The target is an EF-hand domain-containing protein from Eucestoda, possibly a single domain of it.

Target sequence: MEQYVKDNRMNQTVVQRWIRLFDPKGTGKITLESFCETLGEDVDEMLKQYPPTNVQQIRLIDREMSERMMENLLNQTRLAVREHPGDLRAQAATIKAYADRRYGDSWHCFIVNGSHGYFYSHKPNHSISFYFSDNYYFIFCTPLN

Starting minibinder: SPAAARRARRRRAVVALYRDLFARRDGRNATVSARGPGSDLQRAVEANPRESEELLELLEEEQ

The predicted pose of the binder on its target:
């Protein structure tokens, strides 16, 4: 207990010193520009050497569906990732729930990080797969019966 | 060289904090919260305690 309280107090002191350095105007926010300026780093060089991973575009792997359906499902995927960062099960549940409600039949959503193999059947023109935010997404429909 | 080792330590600490705060956001226009319970700054400092303190010490030595 005493060690935990001591560690927590030290972290709060460090955070206050950082606030004085990085948010001297009291705006409550730190921009990448102000962070780099404070540290004497070059913004362009930092972005070049360490590009943002969260601004990654959706990279289509396979699309067997209408353009409008694809756009709706990709938008829902972006929302699911934003609402449930790092929670792949919650993302999949949200995407499936939307697809079931919007389009009917039974939808499935698999999200895979890393090496994988897959094989599935689907309703014609009701399948899409893509890479986004470090994961592979597979969204497809099977007839309810 | 001691100077080169110090620069490398500084760079490593800067990169660790940058990755936690900004690399998962909208690039050049990225902003993070600095104040209040559960702020992005608080979470980054708590996740990188050695790097955070080490960088503060190095910045203070440069003055």
């Amino acid at each position: 207990m005493e060690q935990y309280v001591k560690d927590n107090r030290m972290n709060q002191t460090v955070v206050q010193r950082w606030i004085r350095l990085f948010d001297p105007k009291g705006t409550g926010k730190i921009t990448l520009e102000s962070f780099c300026e404070t540290l004497g780093e070059d913004v362009d060089e930092m972005l070049k050497q360490y590009p943002p991973t969260n601004v990654q575009q959706i990279r289509l792997i396979d699309r067997e569906m209408s353009e409008r359906m694809m756009e709706n499902l990709l938008n829902q995927t972006r929302l699911a990732v934003r609402e449930h960062p790092g929670d792949l099960r919650a993302q999949a549940a949200t995407i499936k729930a939307y697809a079931d409600r919007r389009y009917g039949d039974s939808w499935h959503c698999f999200i895979v990080n890393g090496s994988h193999g897959y094989f599935y059947s689907h309703k014609p023109n009701h399948s899409i797969s893509f890479y986004f935010s470090d994961n592979y997404y597979f969204i497809f429909c099977t007839p309810l019966n | 060289s001691p100077a080169a080792a110090r620069r490398a330590r500084r760079r490593r600490a800067v990169v660790a904090l940058y990755r936690d705060l900004f690399a998962r956001r909208d690039g050049r226009n990225a902003t993070v919260s600095a104040r209040g319970p559960g702020s992005d700054l608080q979470r980054a400092v708590e996740a990188n305690p050695r790097e955070s303190e080490e960088l503060l010490e190095l910045l203070e030595e440069e003055q």

All structures and outcomes here are model predictions, not experimental results.

## Candidate 1: positions 26 and 27

The starting binder is the first reference. Its loop residue Asp26 grazes target Val55, and Gly27 grazes target Leu32, Leu47 and Pro52. What do p.Asp26Lys and p.Gly27Val do?

They are predicted to weaken binding. Neither new residue holds a steady contact, and binder Arg28 loses its salt bridge to target Asp44. The loop may need glycine's flexibility, though neither mutation is tested alone.

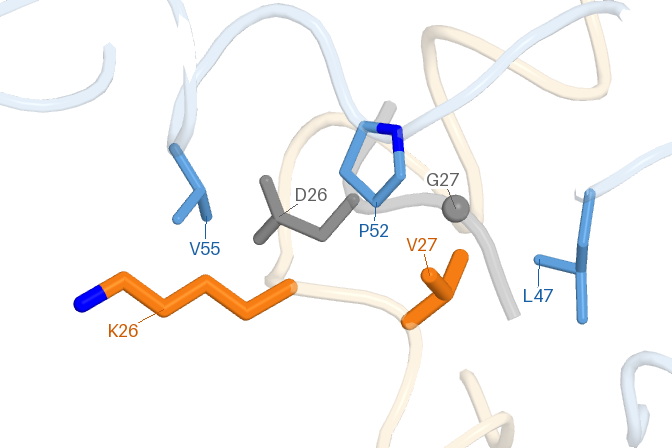
Mutations p.Gly27Val and p.Asp26Lys near target Leu47, Pro52 and Val55, with old side chains gray, new ones orange and target residues blue. Here and below, any dashes link polar atoms that lie close in one sampled model; the text follows the consensus of the predictions, so the two can differ.

## Candidate 2: positions 11 and 46

In the binder's first helix, Arg11 forms a salt bridge with target Glu41 and a hydrogen bond with Gln49. Second-helix Glu46 brushes target Asn11. How do p.Arg11Met and p.Glu46Gln fare?

Predicted binding is essentially unchanged. Met11 only skims target Glu41 and Gln46 still brushes Asn11, so the arginine's polar bonds appear dispensable.

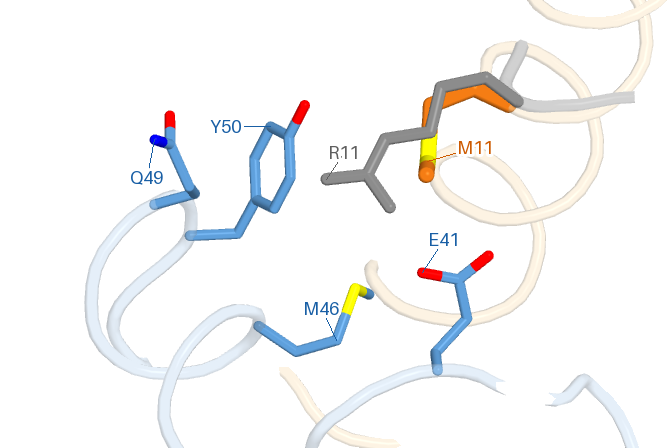
Mutation p.Arg11Met beside target Glu41, Met46, Gln49 and Tyr50.

## Candidate 3: positions 25 and 59

Binder loop residue Arg25 lightly touches target Pro52, Asn54 and Val55, while third-helix Leu59 rests on target Leu39. What follows from p.Arg25Gln and p.Leu59Tyr?

The model predicts similar binding. Gln25 stays peripheral, and Tyr59 leans on target Leu21 instead, perhaps trading one hydrophobic contact for an equivalent one.

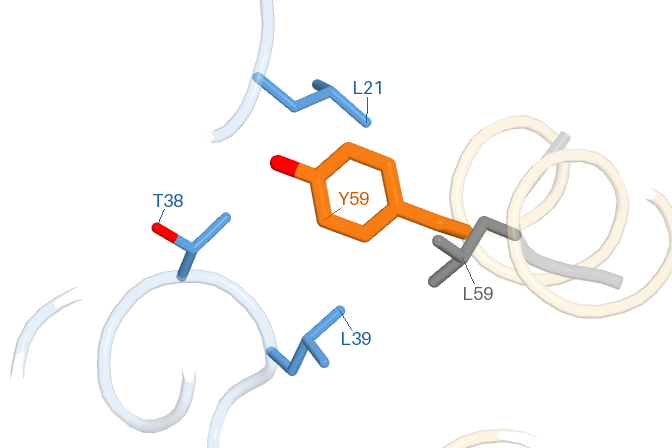
Mutation p.Leu59Tyr with target Leu21, Thr38 and Leu39.

## Candidate 4: positions 21 and 35

The binder's first-helix Leu21 lies against target Phe35. Its loop residue Arg35 contacts target Ile19 and Gly28, and binds Asp23 through a salt bridge and a backbone hydrogen bond. What about p.Leu21Pro with p.Arg35Glu?

This pair is predicted to weaken binding. Pro21 has no stable contact, and Glu35 puts negative charge beside target Asp23. Helix distortion by proline and charge repulsion are both plausible causes.

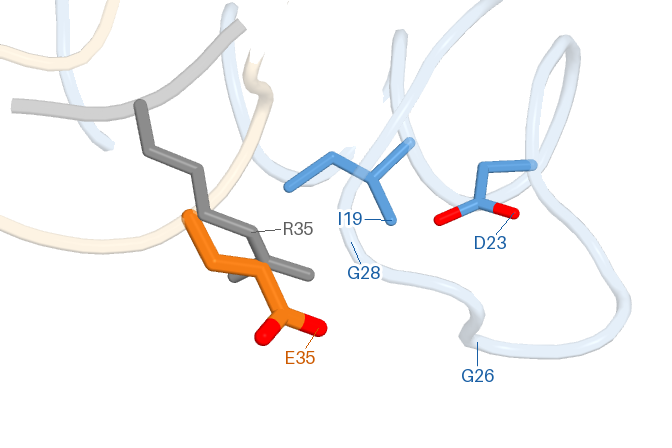
Mutation p.Arg35Glu with target Ile19, Asp23, Gly26 and Gly28.

## Candidate 5: positions 28, 41 and 42

Binder Arg28 reaches target Val43 and Leu47 and pairs with Asp44. In the second helix, Leu41 covers target Trp18 and Ile19, and Gln42 meets Val15. How do p.Arg28Tyr, p.Leu41Lys and p.Gln42Asp affect binding?

Together they are predicted to weaken it, and the model cannot place the binder reliably. Removing a salt bridge could be costly, as could bringing charges onto a hydrophobic patch.

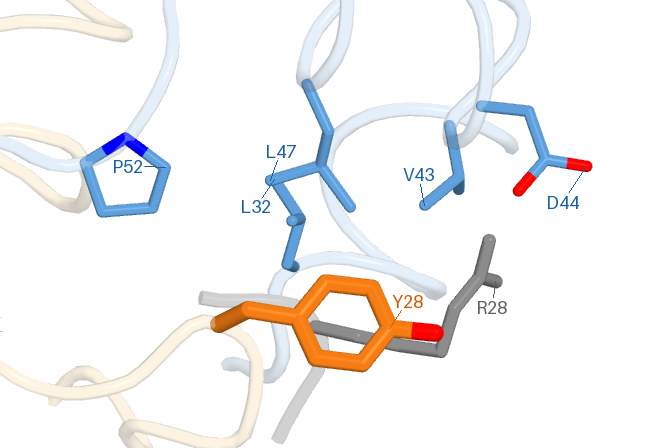
Mutation p.Arg28Tyr, overlaid on the reference pose, near target Val43, Asp44 and Leu47.

## Candidate 6: positions 30 and 34

Flanking the binder's strand, Ala30 and Ala34 make backbone hydrogen bonds with target Leu32 and Gly28, respectively. Ala34 also contacts target Lys29 and Ile30. What happens with p.Ala30Leu and p.Ala34Leu?

No real change in binding is predicted. Leu34 keeps its bond and adds target Phe22 and Asp23, but Leu30 loses its bond. Gains and losses may cancel.

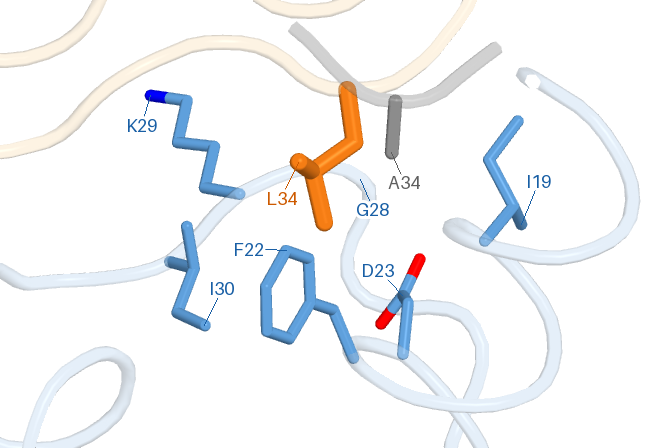
Mutation p.Ala34Leu among target Phe22, Asp23, Gly28, Lys29 and Ile30.

## Candidate 7: positions 15 and 55

The binder's first-helix Val15 sits against target Tyr50, and third-helix Leu55 against target Trp18 and Leu39. What is the effect of p.Val15Asn and p.Leu55Phe?

The candidate is predicted to weaken binding. Asn15 hydrogen-bonds to target Tyr50 and Phe55 adds target Phe22, yet binder Arg11, Leu21 and Arg24 lose contacts. The bulkier ring may shift the fit, or asparagine may destabilize its helix.

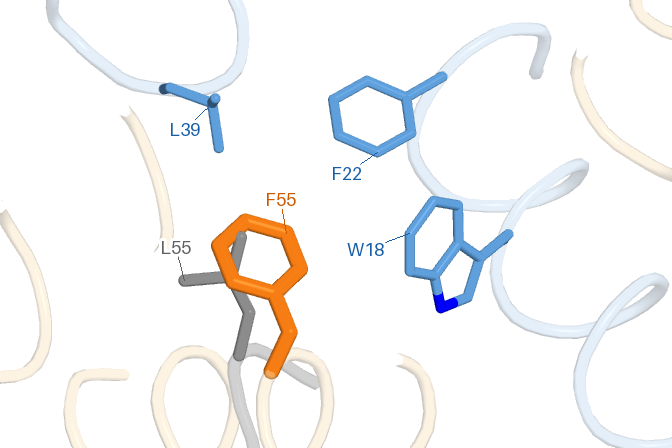
Mutation p.Leu55Phe with target Trp18, Phe22 and Leu39, the old binder overlaid on the new pose.

## Candidate 8: positions 22, 30 and 56

Binder Phe22, ending the first helix, nestles against target Ile30, Thr31, Leu32 and Phe35. Ala30 bonds to target Leu32's backbone, and third-helix Leu56 covers target Val14, Arg17 and Trp18. What comes of p.Phe22His, p.Ala30Leu and p.Leu56Gln?

They are predicted to weaken binding severely, leaving no trustworthy pose. Since Leu30 is tolerated in candidate 6, suspicion falls on the two polar replacements at hydrophobic sites.

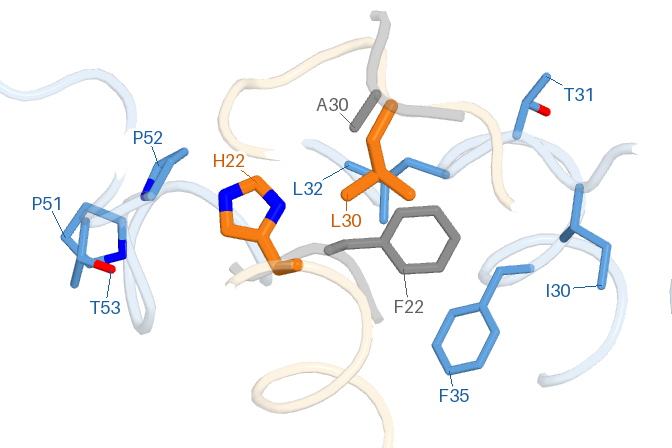
Mutations p.Phe22His and p.Ala30Leu, overlaid on the reference pose, near target Ile30, Thr31, Leu32 and Phe35.

## Candidate 9: positions 22 and 55

With binder Phe22 in that same pocket and Leu55 on target Trp18 and Leu39, how do p.Phe22Trp and p.Leu55Val compare?

Binding is predicted to hold steady. Trp22 retains phenylalanine's partners, suggesting room for a larger, mostly nonpolar ring. The shorter Val55 reaches only target Trp18.

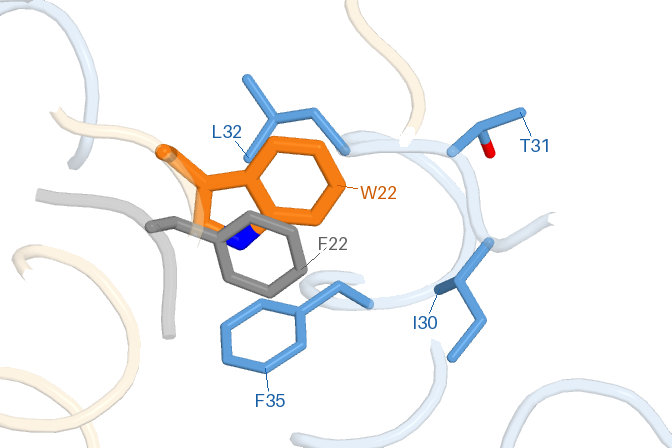
Mutation p.Phe22Trp against target Ile30, Thr31, Leu32 and Phe35.

## Candidate 10: positions 23 and 59

Binder loop residue Ala23 shares a backbone hydrogen bond with target Thr53, and Leu59 contacts target Leu39. What do p.Ala23Gly and p.Leu59Ile bring?

They are predicted to strengthen binding, and both pass into the new reference. Gly23 adds another hydrogen bond to target Thr53, while Ile59 stays on Leu39. Glycine's backbone freedom may suit this turn, although its effect is not isolated.

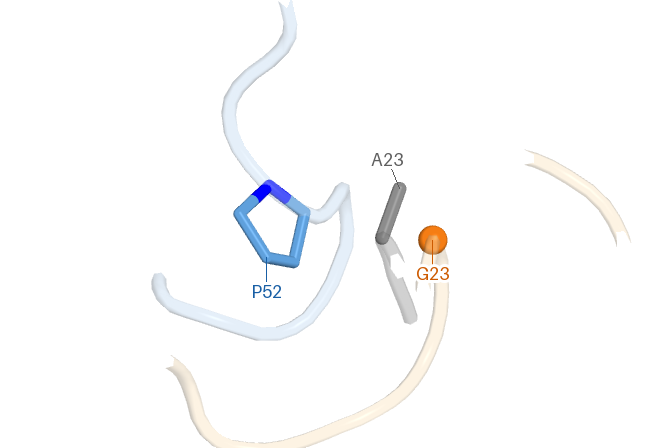
Mutation p.Ala23Gly beside target Pro52.

## Candidate 11: positions 33 and 46

Ser33, on the binder's strand, grazes target Gly28, and Glu46 now rests on target Asn11. Do p.Ser33Arg and p.Glu46Ala matter?

Predicted binding hardly moves. Arg33 and Ala46 only brush those same partners, suggesting that neither side chain contributes much.

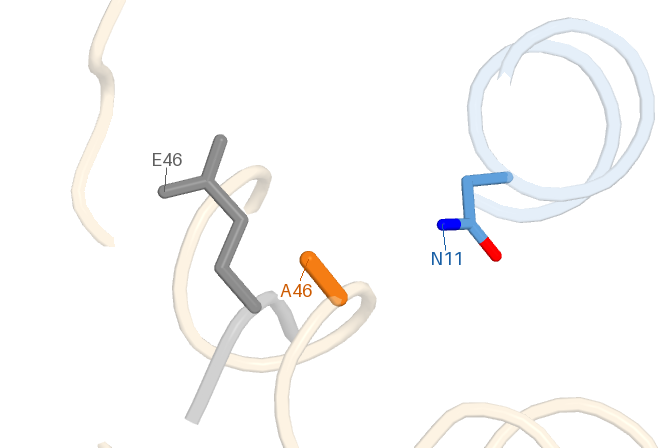
Mutation p.Glu46Ala beside target Asn11.

## Candidate 12: positions 25, 46 and 57

Binder Arg25 skims target Pro52, Asn54 and Val55, Glu46 meets target Asn11, and third-helix Glu57 grazes target Arg17. What results from p.Arg25Gln, p.Glu46Asp and p.Glu57Asp?

The prediction is for comparable binding. Gln25 remains marginal, Asp46 hydrogen-bonds to target Asn11, and Asp57 forms a salt bridge with target Arg17. Such bonds may gain little where water competes for them.

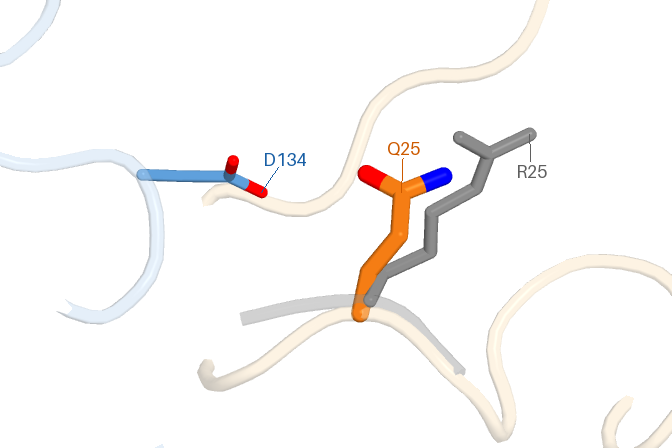
Mutation p.Arg25Gln with target Asp134, the old binder overlaid on the new pose.

## Candidate 13: positions 33, 42 and 59

Binder Ser33 brushes target Gly28, Gln42 lies on target Val15, and Ile59 on target Leu39. How do p.Ser33Arg, p.Gln42Leu and the reversion p.Ile59Leu perform?

This combination is predicted to strengthen binding and becomes the reference. Leu42 keeps target Val15, Leu59 spans target Leu21 and Leu39, and binder Leu41 gains target Phe22 and Ile30. Arg33 still makes little contact, so better hydrophobic packing is the likelier explanation.

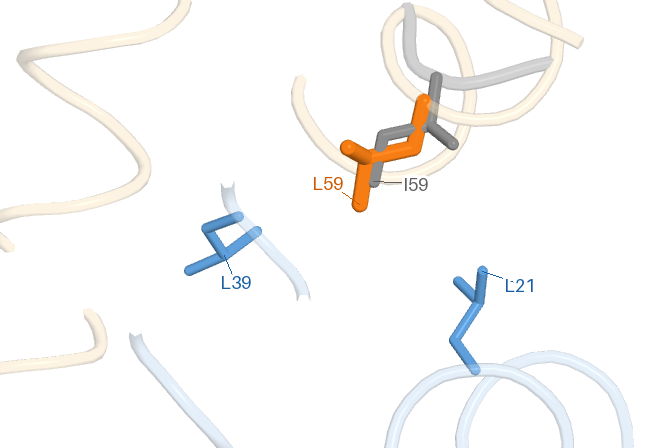
Mutation p.Ile59Leu with target Leu21 and Leu39.

## Candidate 14: positions 21, 22 and 23

Binder Leu21 touches target Phe35, Phe22 fits against target Thr31, Leu32 and Phe35, and Gly23 bonds to target Thr53. What do p.Leu21Phe, p.Phe22His and p.Gly23Met do?

They are predicted to weaken binding sharply. Phe21 stays on target Phe35, but His22 moves to target Leu47 and Pro52, and Met23 to target Asn75, Arg78 and Leu79. Losing both the hydrophobic ring and the backbone bond probably displaces this segment.

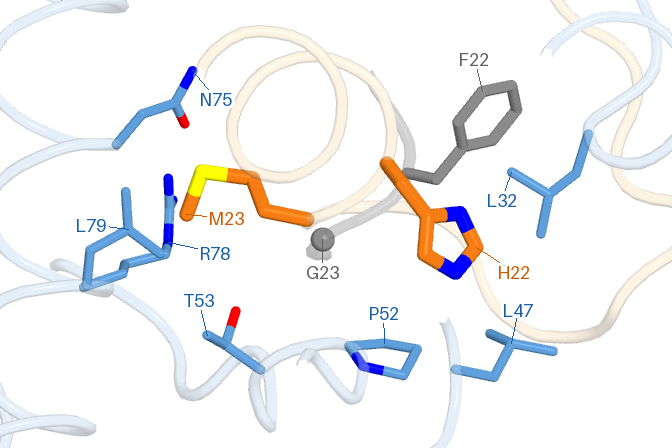
Mutations p.Phe22His and p.Gly23Met with target Leu47, Pro52, Asn75, Arg78 and Leu79, the old binder overlaid on the new pose.

## Candidate 15: positions 22, 26 and 42

Binder Phe22 occupies its pocket, Asp26 now contacts target Arg82, and Leu42 covers target Val15. What about p.Phe22Tyr, p.Asp26Met and p.Leu42Tyr?

The trio is predicted to weaken binding greatly. Tyr22 hydrogen-bonds to the backbone of target Ile30 and Thr31, Met26 merely grazes target Pro52, and Tyr42 keeps Val15. Binder Leu17 and Tyr18 both lose target Phe35, so the added hydroxyl may unseat the helix, though the other mutations could contribute.

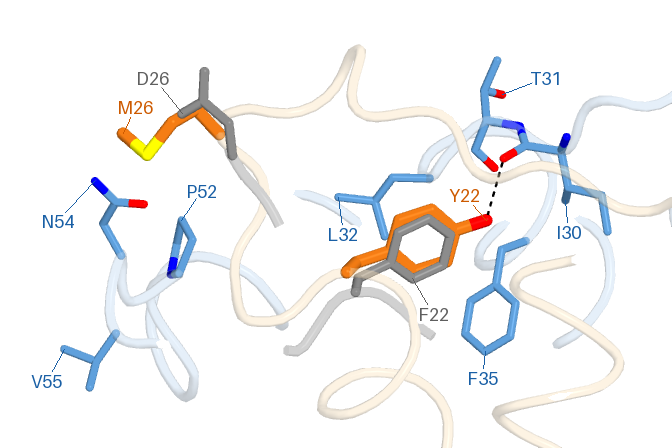
Mutations p.Phe22Tyr and p.Asp26Met near target Ile30, Thr31, Phe35 and Pro52.

## Candidate 16: positions 20 and 57

Neither first-helix Asp20 nor third-helix Glu57 of the binder has a lasting target contact. What effect do p.Asp20Ser and p.Glu57Pro have?

They are predicted to strengthen binding, and both are kept. Neither new residue engages the target, so direct contacts do not explain the gain. Binder Glu60 and Gln63 now reach target Leu21, perhaps because proline bends the helix.

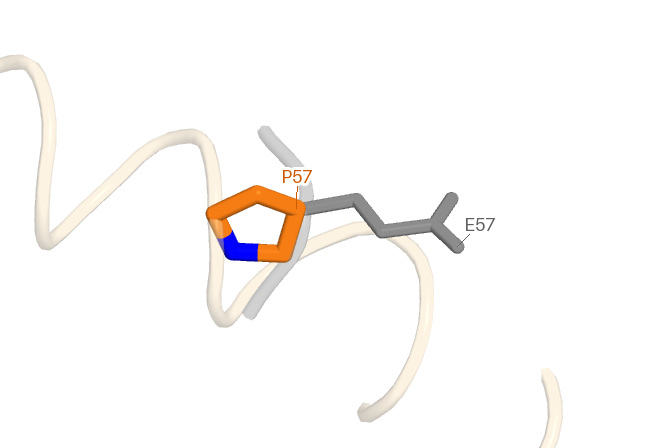
Mutation p.Glu57Pro, with no target residue close enough to draw.

## What the predictions favor

Candidate 16 is the best overall, with a confidently modelled interface and far stronger predicted binding than the start. It carries p.Asp20Ser, p.Ala23Gly, p.Ser33Arg, p.Gln42Leu and p.Glu57Pro.

Final binder: SPAAARRARRRRAVVALYRSLFGRRDGRNATVRARGPGSDLLRAVEANPRESEELLPLLEEEQ

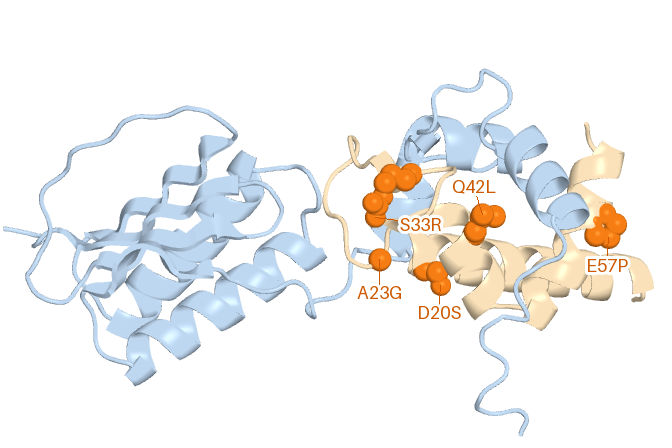
The final complex, with the target pale blue, the binder pale orange and side chains that differ from the start as orange spheres.

The predictions favor hydrophobic coverage of two target patches. Binder Leu17, Tyr18, Leu21 and Phe22 gather around target Phe35, with position 22 suiting phenylalanine or tryptophan. Binder Leu41, Leu42, Val45, Leu56 and Leu59 cover the surface around target Val15, Trp18, Leu21 and Leu39.

The favored design also keeps backbone hydrogen bonds from binder positions 30, 32 and 34, glycines at 23 and 27, and arginines at 28 and 35 facing target Asp44 and Asp23. Binder positions 11, 25, 33 and 46 appear tolerant.

Because mutations come in groups, the cautions are inferences: avoid histidine or tyrosine at binder position 22, polar replacements at 41 and 56, proline at 21, and negative charge beside target Asp23.